# Designing a minibinder against dihydropteroate synthase

The target is dihydropteroate synthase from Hyphomicrobiales.

Target sequence: MATKRWMLAHGRHLDLGEKALVMGVLNVTPDSFSDGGLFGTTQSALAQARLMVGQGATIIDVGGESTRPGAESVTAAEEQRRVLPVIEALAAEGSCLISIDTYREETARLAVAAGAHIVNDVWGVQREPDIARLAAETGAGLVIMHTGREREKLSDVIADQSQFLGRSLEIAEASGVELERIVLDPGFGFAKDPDENLDLMARFEELHGFGLPLLVGTSRKRFIGHVTGRDADQRDMGTAATSVILRLKGAALFRVHNVAVNMDALAFADAMLAREGRQASISR

Starting binder: MDYRAMSVEELARELREAAARLSAEDRRELKQILKNARRFPPDNHLVLRLQLRHAMKVLRDEGPGGDDGADALTDDDFAFPRRRRR

Predicted structure:
Amino acid sequence: MATKRWMLAHGRHLDLGEKALVMGVLNVTPDSFSDGGLFGTTQSALAQARLMVGQGATIIDVGGESTRPGAESVTAAEEQRRVLPVIEALAAEGSCLISIDTYREETARLAVAAGAHIVNDVWGVQREPDIARLAAETGAGLVIMHTGREREKLSDVIADQSQFLGRSLEIAEASGVELERIVLDPGFGFAKDPDENLDLMARFEELHGFGLPLLVGTSRKRFIGHVTGRDADQRDMGTAATSVILRLKGAALFRVHNVAVNMDALAFADAMLAREGRQASISR
Amino acid sequence: MDYRAMSVEELARELREAAARLSAEDRRELKQILKNARRFPPDNHLVLRLQLRHAMKVLRDEGPGGDDGADALTDDDFAFPRRRRR
């Protein structure tokens, strides 16, 4: 698998492809960290981030607003109050790369100024298109995610990926975002029923036709429970299985809640892939 | 160069010419991207445009690969489904 260099804000880069890399989910909300008010919430979030880094996460994905359907709306100011102290502290520590999980241009701009390296937009730069211009101006890495929310999807899951992400890439191109800063995310679980998510997994390799690295986020999602019968808090084994499958199909980055479990699963997949490359070289 | 104004045929020609100057490693990767893109249901104008833009940036920033031309692109690499719509 060829290595691609992902160019990021603040003069950073990340080499993708040779080994699977893990993005740890960090939701900074009062109900996720229920002690001590804002100061306690910030300190609890930092402790969780340090744990995930110690377990092997390369990137910490910091979010202050739930992207679940029906989730309570959060003002931009409240989102920023939640995420910016965490981002600033993580940047000062220098132990990881930092992603801001937001669709708001203003939040992304403030987060990158505070030290974030990556903007992760679950609306594919289509909710606030100026977020793409922000990424171009700052040099941030840009994760562009497919969603089926608030639109009529095409019936073919890959055709819909092509249509939605194609539009996102047109916006990014018009805004001056360099291709070396873009990673695509097919948006598992975002307005997709279990069969659509499974079809997306089965046909995942078709997405390499964009020629851009792929990030996947299947962690604890409902379609895993549909297959395994397990509740959300018992889906980490199923998540690890989907991570291995998608790694073998060429995914580069894995957005997960349980870093330790997925690090082990992906290390096994990569150990096998290294043997496949060695066997091809020997038989020449 | 205005990549959006180019036809699929123009993009393919320019991409083949640019690819001949890439390293063998970059050419192998491009060939695989095109193979995957041929399985893509929609018009591949975007894919060709993005790949040509990338190839030209590599050549500008790093210069020609200077290798033996292994894995040269052929007409089959550009055999996309014809899905142009008005």

All structures here are computed, and each change in binding reflects how a structure prediction model rates that variant's interface, not a measurement.

## Step 1: Ile33Met/Ala37Val/Pro41Thr

With Ile33Met/Ala37Val/Pro41Thr, the modelled interface deteriorates sharply. In the starting binder, Ile33 and Ala37 of helix 2 rest on the target's Gly211 and Gly209, while loop residue Pro41 grazes its Ala159. Glycines let a helix approach closely, so a branched valine may crowd this spot, but the variant has no reliable placement to inspect. The starting design remains the template.

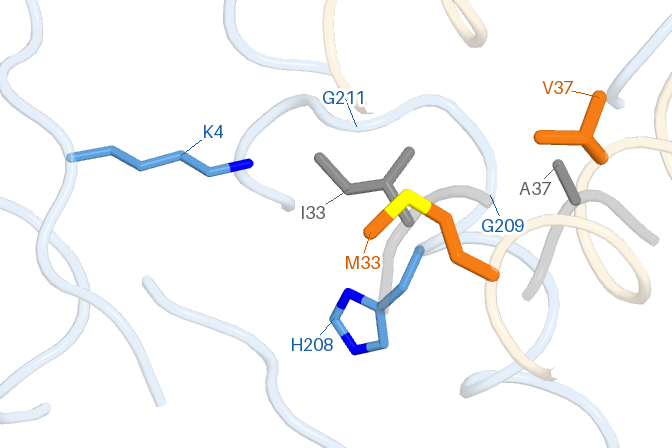
Ile33Met and Ala37Val near the target's Gly209 and Gly211, with old side chains gray, new ones orange and target residues blue. Each close-up shows one of several predicted models, with close polar atoms joined by dashes; the text follows the consensus of the predictions, so the two can differ.

## Step 2: Phe40Tyr/Gln51Trp

Predicted affinity rises with Phe40Tyr/Gln51Trp. Gln51, in binder helix 3, hardly reached the target; tryptophan lies against its Leu179, Gly211 and Leu212 and hydrogen-bonds to the Phe210 backbone. The binder shifts, and loop residue 40 keeps the target's Glu206 but leaves Ile158, Ser162 and Phe210. The indole, a broad nonpolar surface with a hydrogen-bond donor, is the likelier source of the gain. Both mutations enter the template.

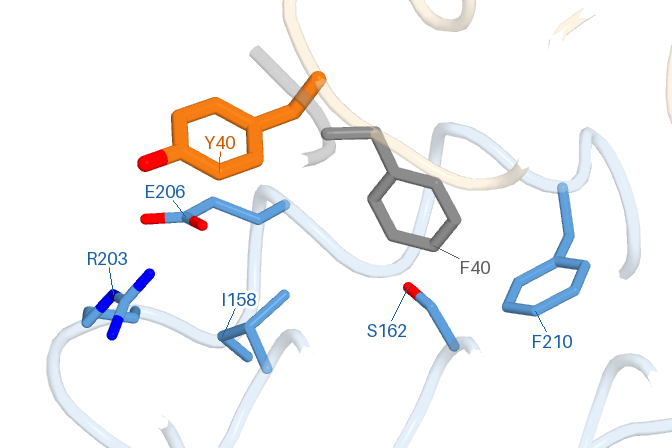
Phe40Tyr with the target's Ile158, Ser162, Glu206 and Phe210.

## Step 3: Glu29Asp/Gly65Ala/Asp68Ser

Glu29Asp/Gly65Ala/Asp68Ser improves the modelled interface and is carried forward. In helix 2, Glu29 leaned on the target's Lys4; the shorter aspartate forms a salt bridge with it and packs against the target's Ala2. Binder loop positions 65 and 68 make no lasting contact before or after, so Asp29 offers the most direct explanation, though it is not tested alone.

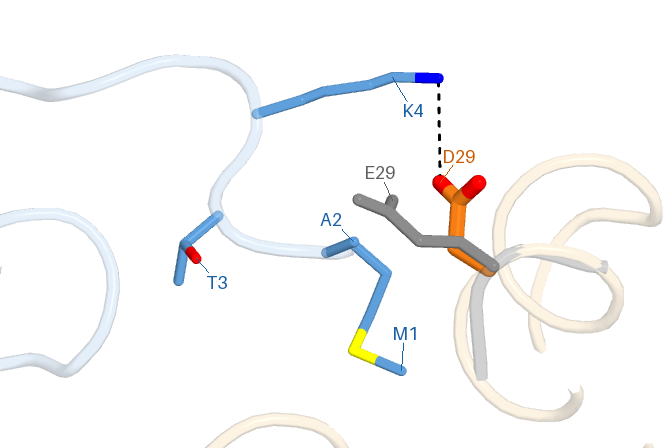
Glu29Asp beside target residues Met1 to Lys4.

## Step 4: Asp26Leu/Ala37Gly/Leu50Phe

Predicted affinity falls steeply for Asp26Leu/Ala37Gly/Leu50Phe. Leucine cannot keep the hydrogen bond from binder Asp26 to the target's Met1 backbone, and Gly37 scarcely reaches the target's Gly209. In helix 3, Phe50 meets the same target residues as leucine did: Leu169, Glu173 and Leu179. The binder also shifts, bringing its Asp43 near the target's like-charged Glu170 and breaking its Glu25 salt bridge to Lys4.

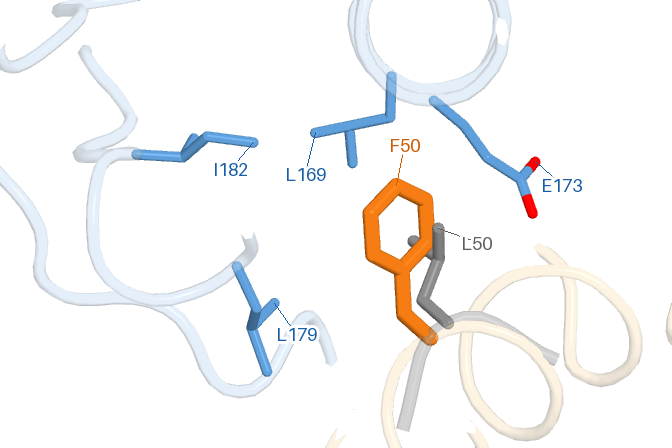
Leu50Phe among the target's Leu169, Glu173 and Leu179.

## Step 5: Leu30Ile/Ala37Gly/Trp51Glu

Leu30Ile/Ala37Gly/Trp51Glu makes the modelled interface much worse, and the binder finds no dependable position. In the template, Leu30 touches the target's Met1, and Trp51 spans its Met1 to Thr3, Leu179, Gly211 and Leu212. A charged glutamate should suit that largely nonpolar patch poorly, although Gly37 may also weaken helix 2.

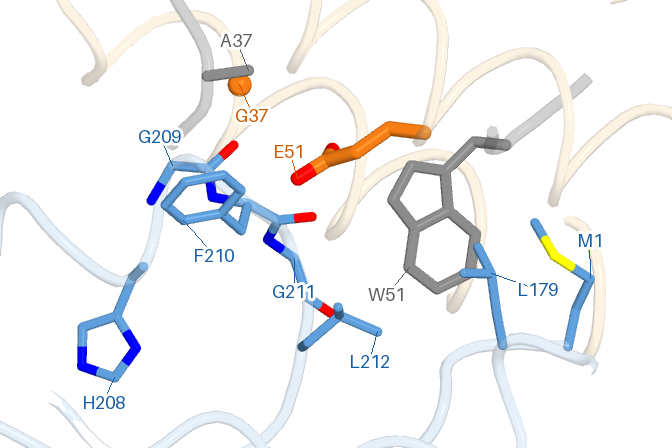
Trp51Glu and Ala37Gly laid onto the template's pose, with the target's Leu179 and Gly209 to Leu212.

## Step 6: Glu25Asp/Tyr40Phe/Val58Glu

A large fall in predicted affinity follows Glu25Asp/Tyr40Phe/Val58Glu. Shortening binder residue 25 costs its salt bridge to the target's Lys4. Val58, which only brushed the target's Met1, becomes an acid close to its Glu180. Phe40 still packs against target Glu206, so the electrostatic changes look more responsible than the missing hydroxyl.

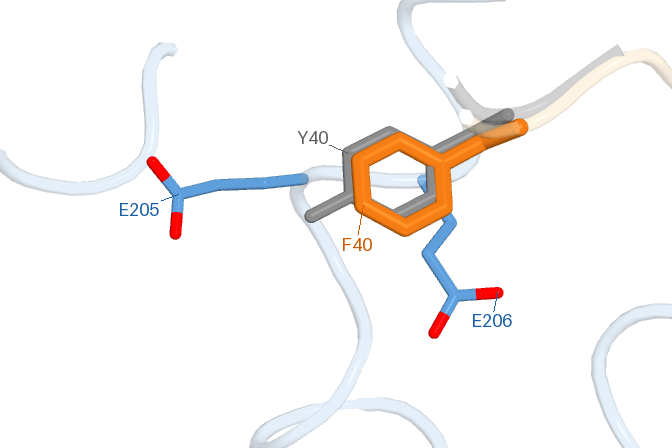
Tyr40Phe next to the target's Glu205 and Glu206.

## Step 7: Leu30Ser/Trp51Ser/Arg53Asn

The modelled interface deteriorates severely under Leu30Ser/Trp51Ser/Arg53Asn, leaving no trustworthy pose. Small polar serines replace binder side chains that covered the target's Met1 and the patch around its Leu179. Asparagine also lacks the charge with which Arg53 paired with target Glu173. Any of these losses could matter.

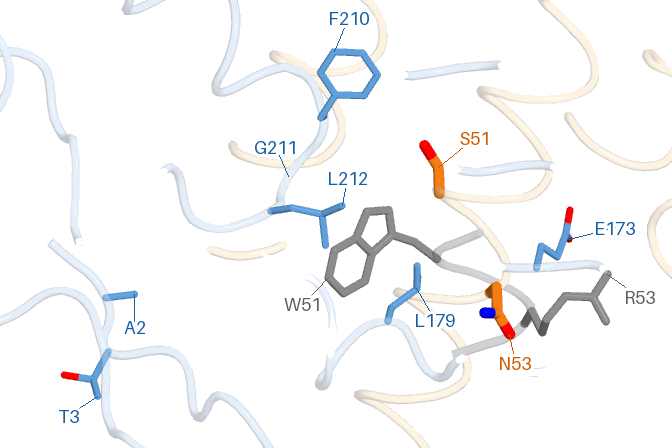
Trp51Ser and Arg53Asn with the target's Glu173, Leu179 and Phe210 to Leu212.

## Step 8: Leu52Ala/His54Gln

For Leu52Ala/His54Gln, predicted affinity drops heavily, and the binder's placement becomes uncertain. Its His54 had packed against the target's Met1 and Leu179 and hydrogen-bonded to the Met1 backbone, a fit that flexible glutamine may not reproduce. Leu52 had no persistent target contact, so any cost there might come through the binder's own fold.

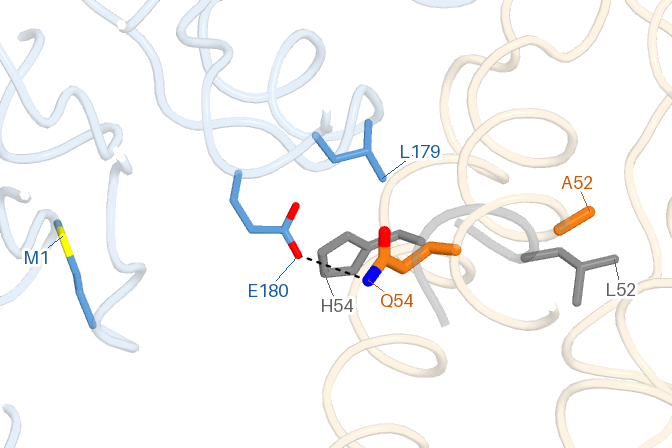
His54Gln and Leu52Ala, shown with the target's Met1, Leu179 and Glu180.

## Step 9: Arg4Ala/Asn36Gln/Lys57Glu

Arg4Ala/Asn36Gln/Lys57Glu greatly worsens the modelled interface, and the binder docks differently. The salt bridges from its Arg4 and Lys57 to the target's Glu173 and Glu180 disappear. Asn36 had rested on target His208, whereas glutamine only skims Glu206. Reversing the charge at 57, beside the target's Glu178 and Glu180, is a plausible cause of the move.

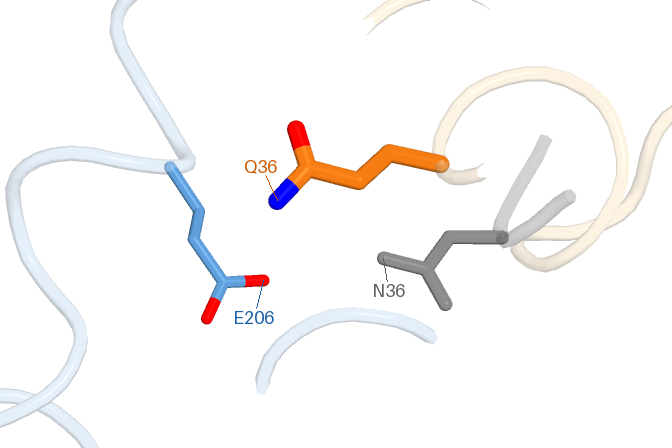
Asn36Gln near the target's Glu206, with the old binder laid onto the new pose.

## Step 10: Glu25Ser/Ala37Val/Leu46Phe

Predicted affinity falls a long way with Glu25Ser/Ala37Val/Leu46Phe. Phe46, in helix 3, extends beyond the target's Gly166 to Leu169, Glu170 and Phe210, but the binder shifts and its Leu50 loses target Leu169 and Glu173. Ser25 gives up the salt bridge to the target's Lys4, and Val37 makes only glancing contact with its Gly209. The ring may be gaining contacts at its neighbour's expense.

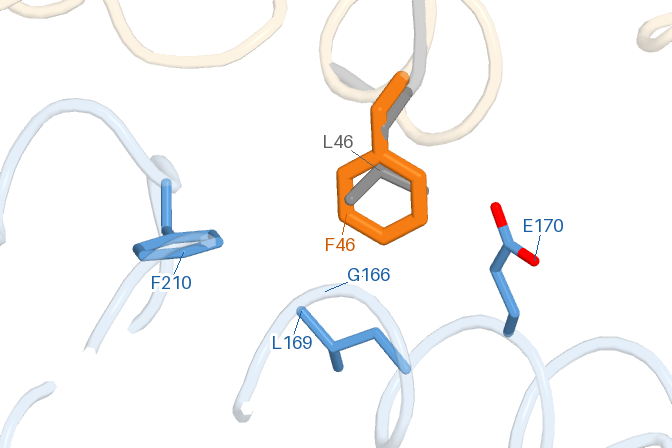
Leu46Phe against the target's Gly166, Leu169, Glu170 and Phe210.

## Step 11: Asn36Leu/Pro42Ile/Trp51Leu

With Asn36Leu/Pro42Ile/Trp51Leu, the modelled interface deteriorates. Leu36 keeps the target's His208, and in the binder loop Ile42 adds target Ile158, Ser162 and Leu207 to proline's contacts with Gly209 and Phe210. Leu51, however, retains only a faint touch on target Leu179, and the shifted binder loses salt bridges from Arg4 and Glu25. Hydrophobicity alone seems unable to replace tryptophan's breadth and hydrogen bond.

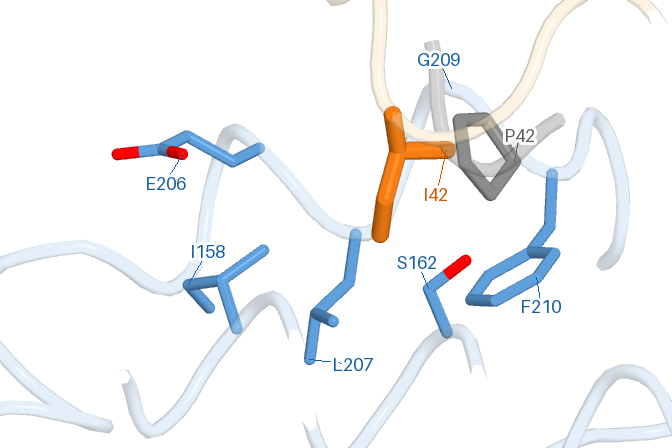
Pro42Ile with the target's Ile158, Ser162, Leu207, Gly209 and Phe210.

## Step 12: Tyr40Ala/Arg49Asn/Trp51Ile

Tyr40Ala/Arg49Asn/Trp51Ile lowers predicted affinity drastically, and no convincing complex emerges. The binder gives up the ring that lay on the target's Glu206, the arginine that bridged its Glu170 and Glu173, and the indole. Every replacement of Trp51 has accompanied a loss, though always alongside other mutations.

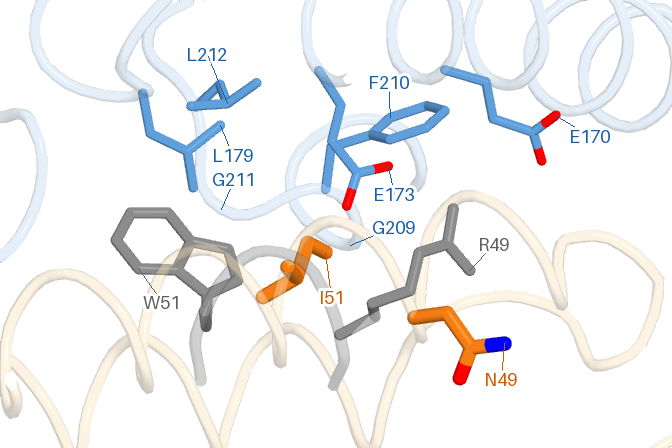
Trp51Ile and Arg49Asn laid onto the template's pose, with the target's Glu170, Glu173, Leu179 and Phe210.

## Step 13: Arg4Gln/Pro42Val/Gly66Pro

The modelled interface improves with Arg4Gln/Pro42Val/Gly66Pro, which becomes the template. Val42 keeps proline's contacts with the target's Gly209 and Phe210. Nearby, binder Tyr40 gains target Gly209, while Pro41 packs against Ile158 and forms a backbone hydrogen bond to Ser162, suggesting a better-seated loop. Pro66, like the glycine, makes no stable target contact. The gain comes despite losing the salt bridges from binder residues 4 and 49 to the target's Glu173 and Glu170, respectively.

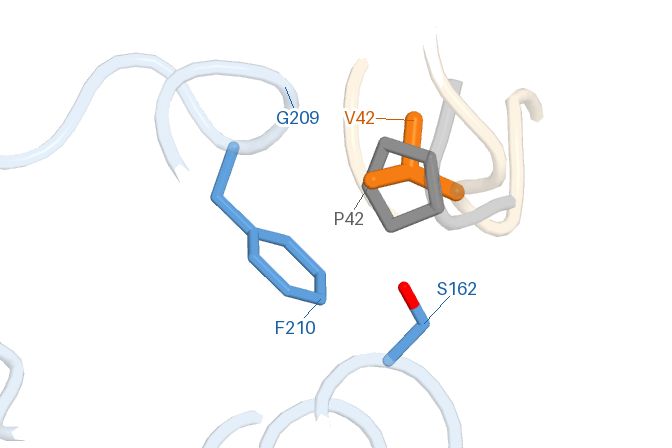
Pro42Val beside the target's Ser162, Gly209 and Phe210.

## Step 14: Asp29Glu/Tyr40Phe/Arg53His

Predicted affinity falls with Asp29Glu/Tyr40Phe/Arg53His. Glu29 trades packing on the target's Ala2 for a salt bridge to its Lys4. Phe40 holds target Glu205 and Glu206 but loses Gly209, and the shorter, mostly neutral His53 no longer pairs with Glu173. New salt bridges from binder Arg49 and Lys57 to the target's Glu170 and Glu178 apparently do not compensate.

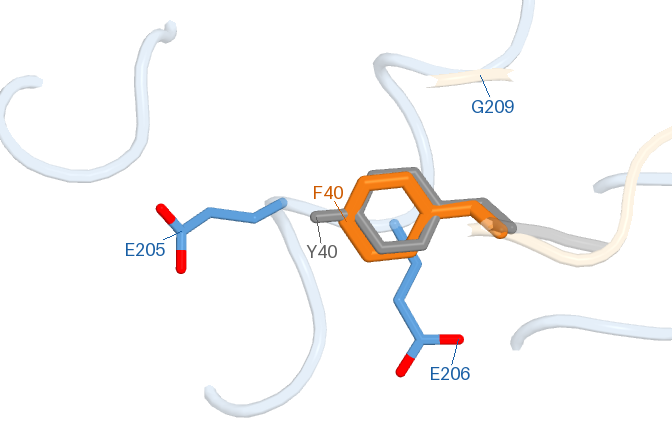
Tyr40Phe with the target's Glu205, Glu206 and Gly209.

## What the target wants

The best design is the template from step 13, with a confidently modelled interface and predicted affinity far above the start. It carries Arg4Gln/Glu29Asp/Phe40Tyr/Pro42Val/Gln51Trp/Gly65Ala/Gly66Pro/Asp68Ser.

Final binder: MDYQAMSVEELARELREAAARLSAEDRRDLKQILKNARRYPVDNHLVLRLWLRHAMKVLRDEGPAPDSGADALTDDDFAFPRRRRR

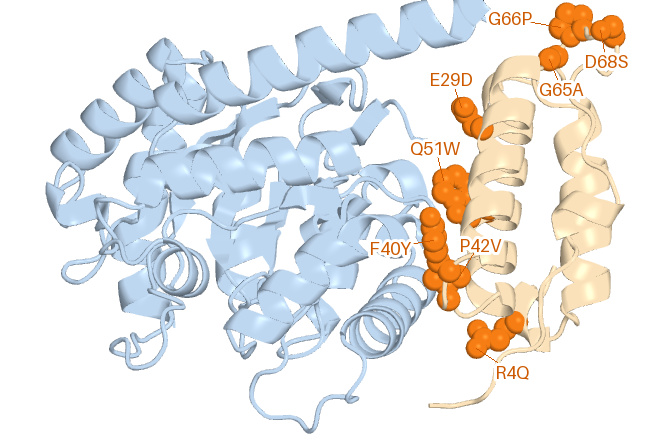
The final complex, target pale blue and binder pale orange, with side chains that differ from the start as orange spheres.

Since the mutations came in groups, individual preferences are inferences. Most consistently, the predictions favor tryptophan at binder position 51, covering the target's Leu179 and Gly211 and hydrogen-bonding to its Phe210 backbone. Around it they favor Leu46, Leu50 and His54 along the target's Gly166, Leu169 and Leu179, and Ile33 near its Gly211. In the binder loop, Tyr40, Pro41 and Val42 suit the target surface formed by Ile158, Ser162, Glu206, Gly209 and Phe210.

At the edges, the predictions favor complementary charge: binder Arg49 and Arg53 facing the target's Glu173, Lys57 facing its Glu180, and Glu25 reaching its Lys4, with Asp29 nearby. Arg4 appears dispensable. They argue against shrinking Trp51, placing acids at binder positions 57 or 58, putting phenylalanine at 46 or 50, and changing Ala37 to glycine or valine.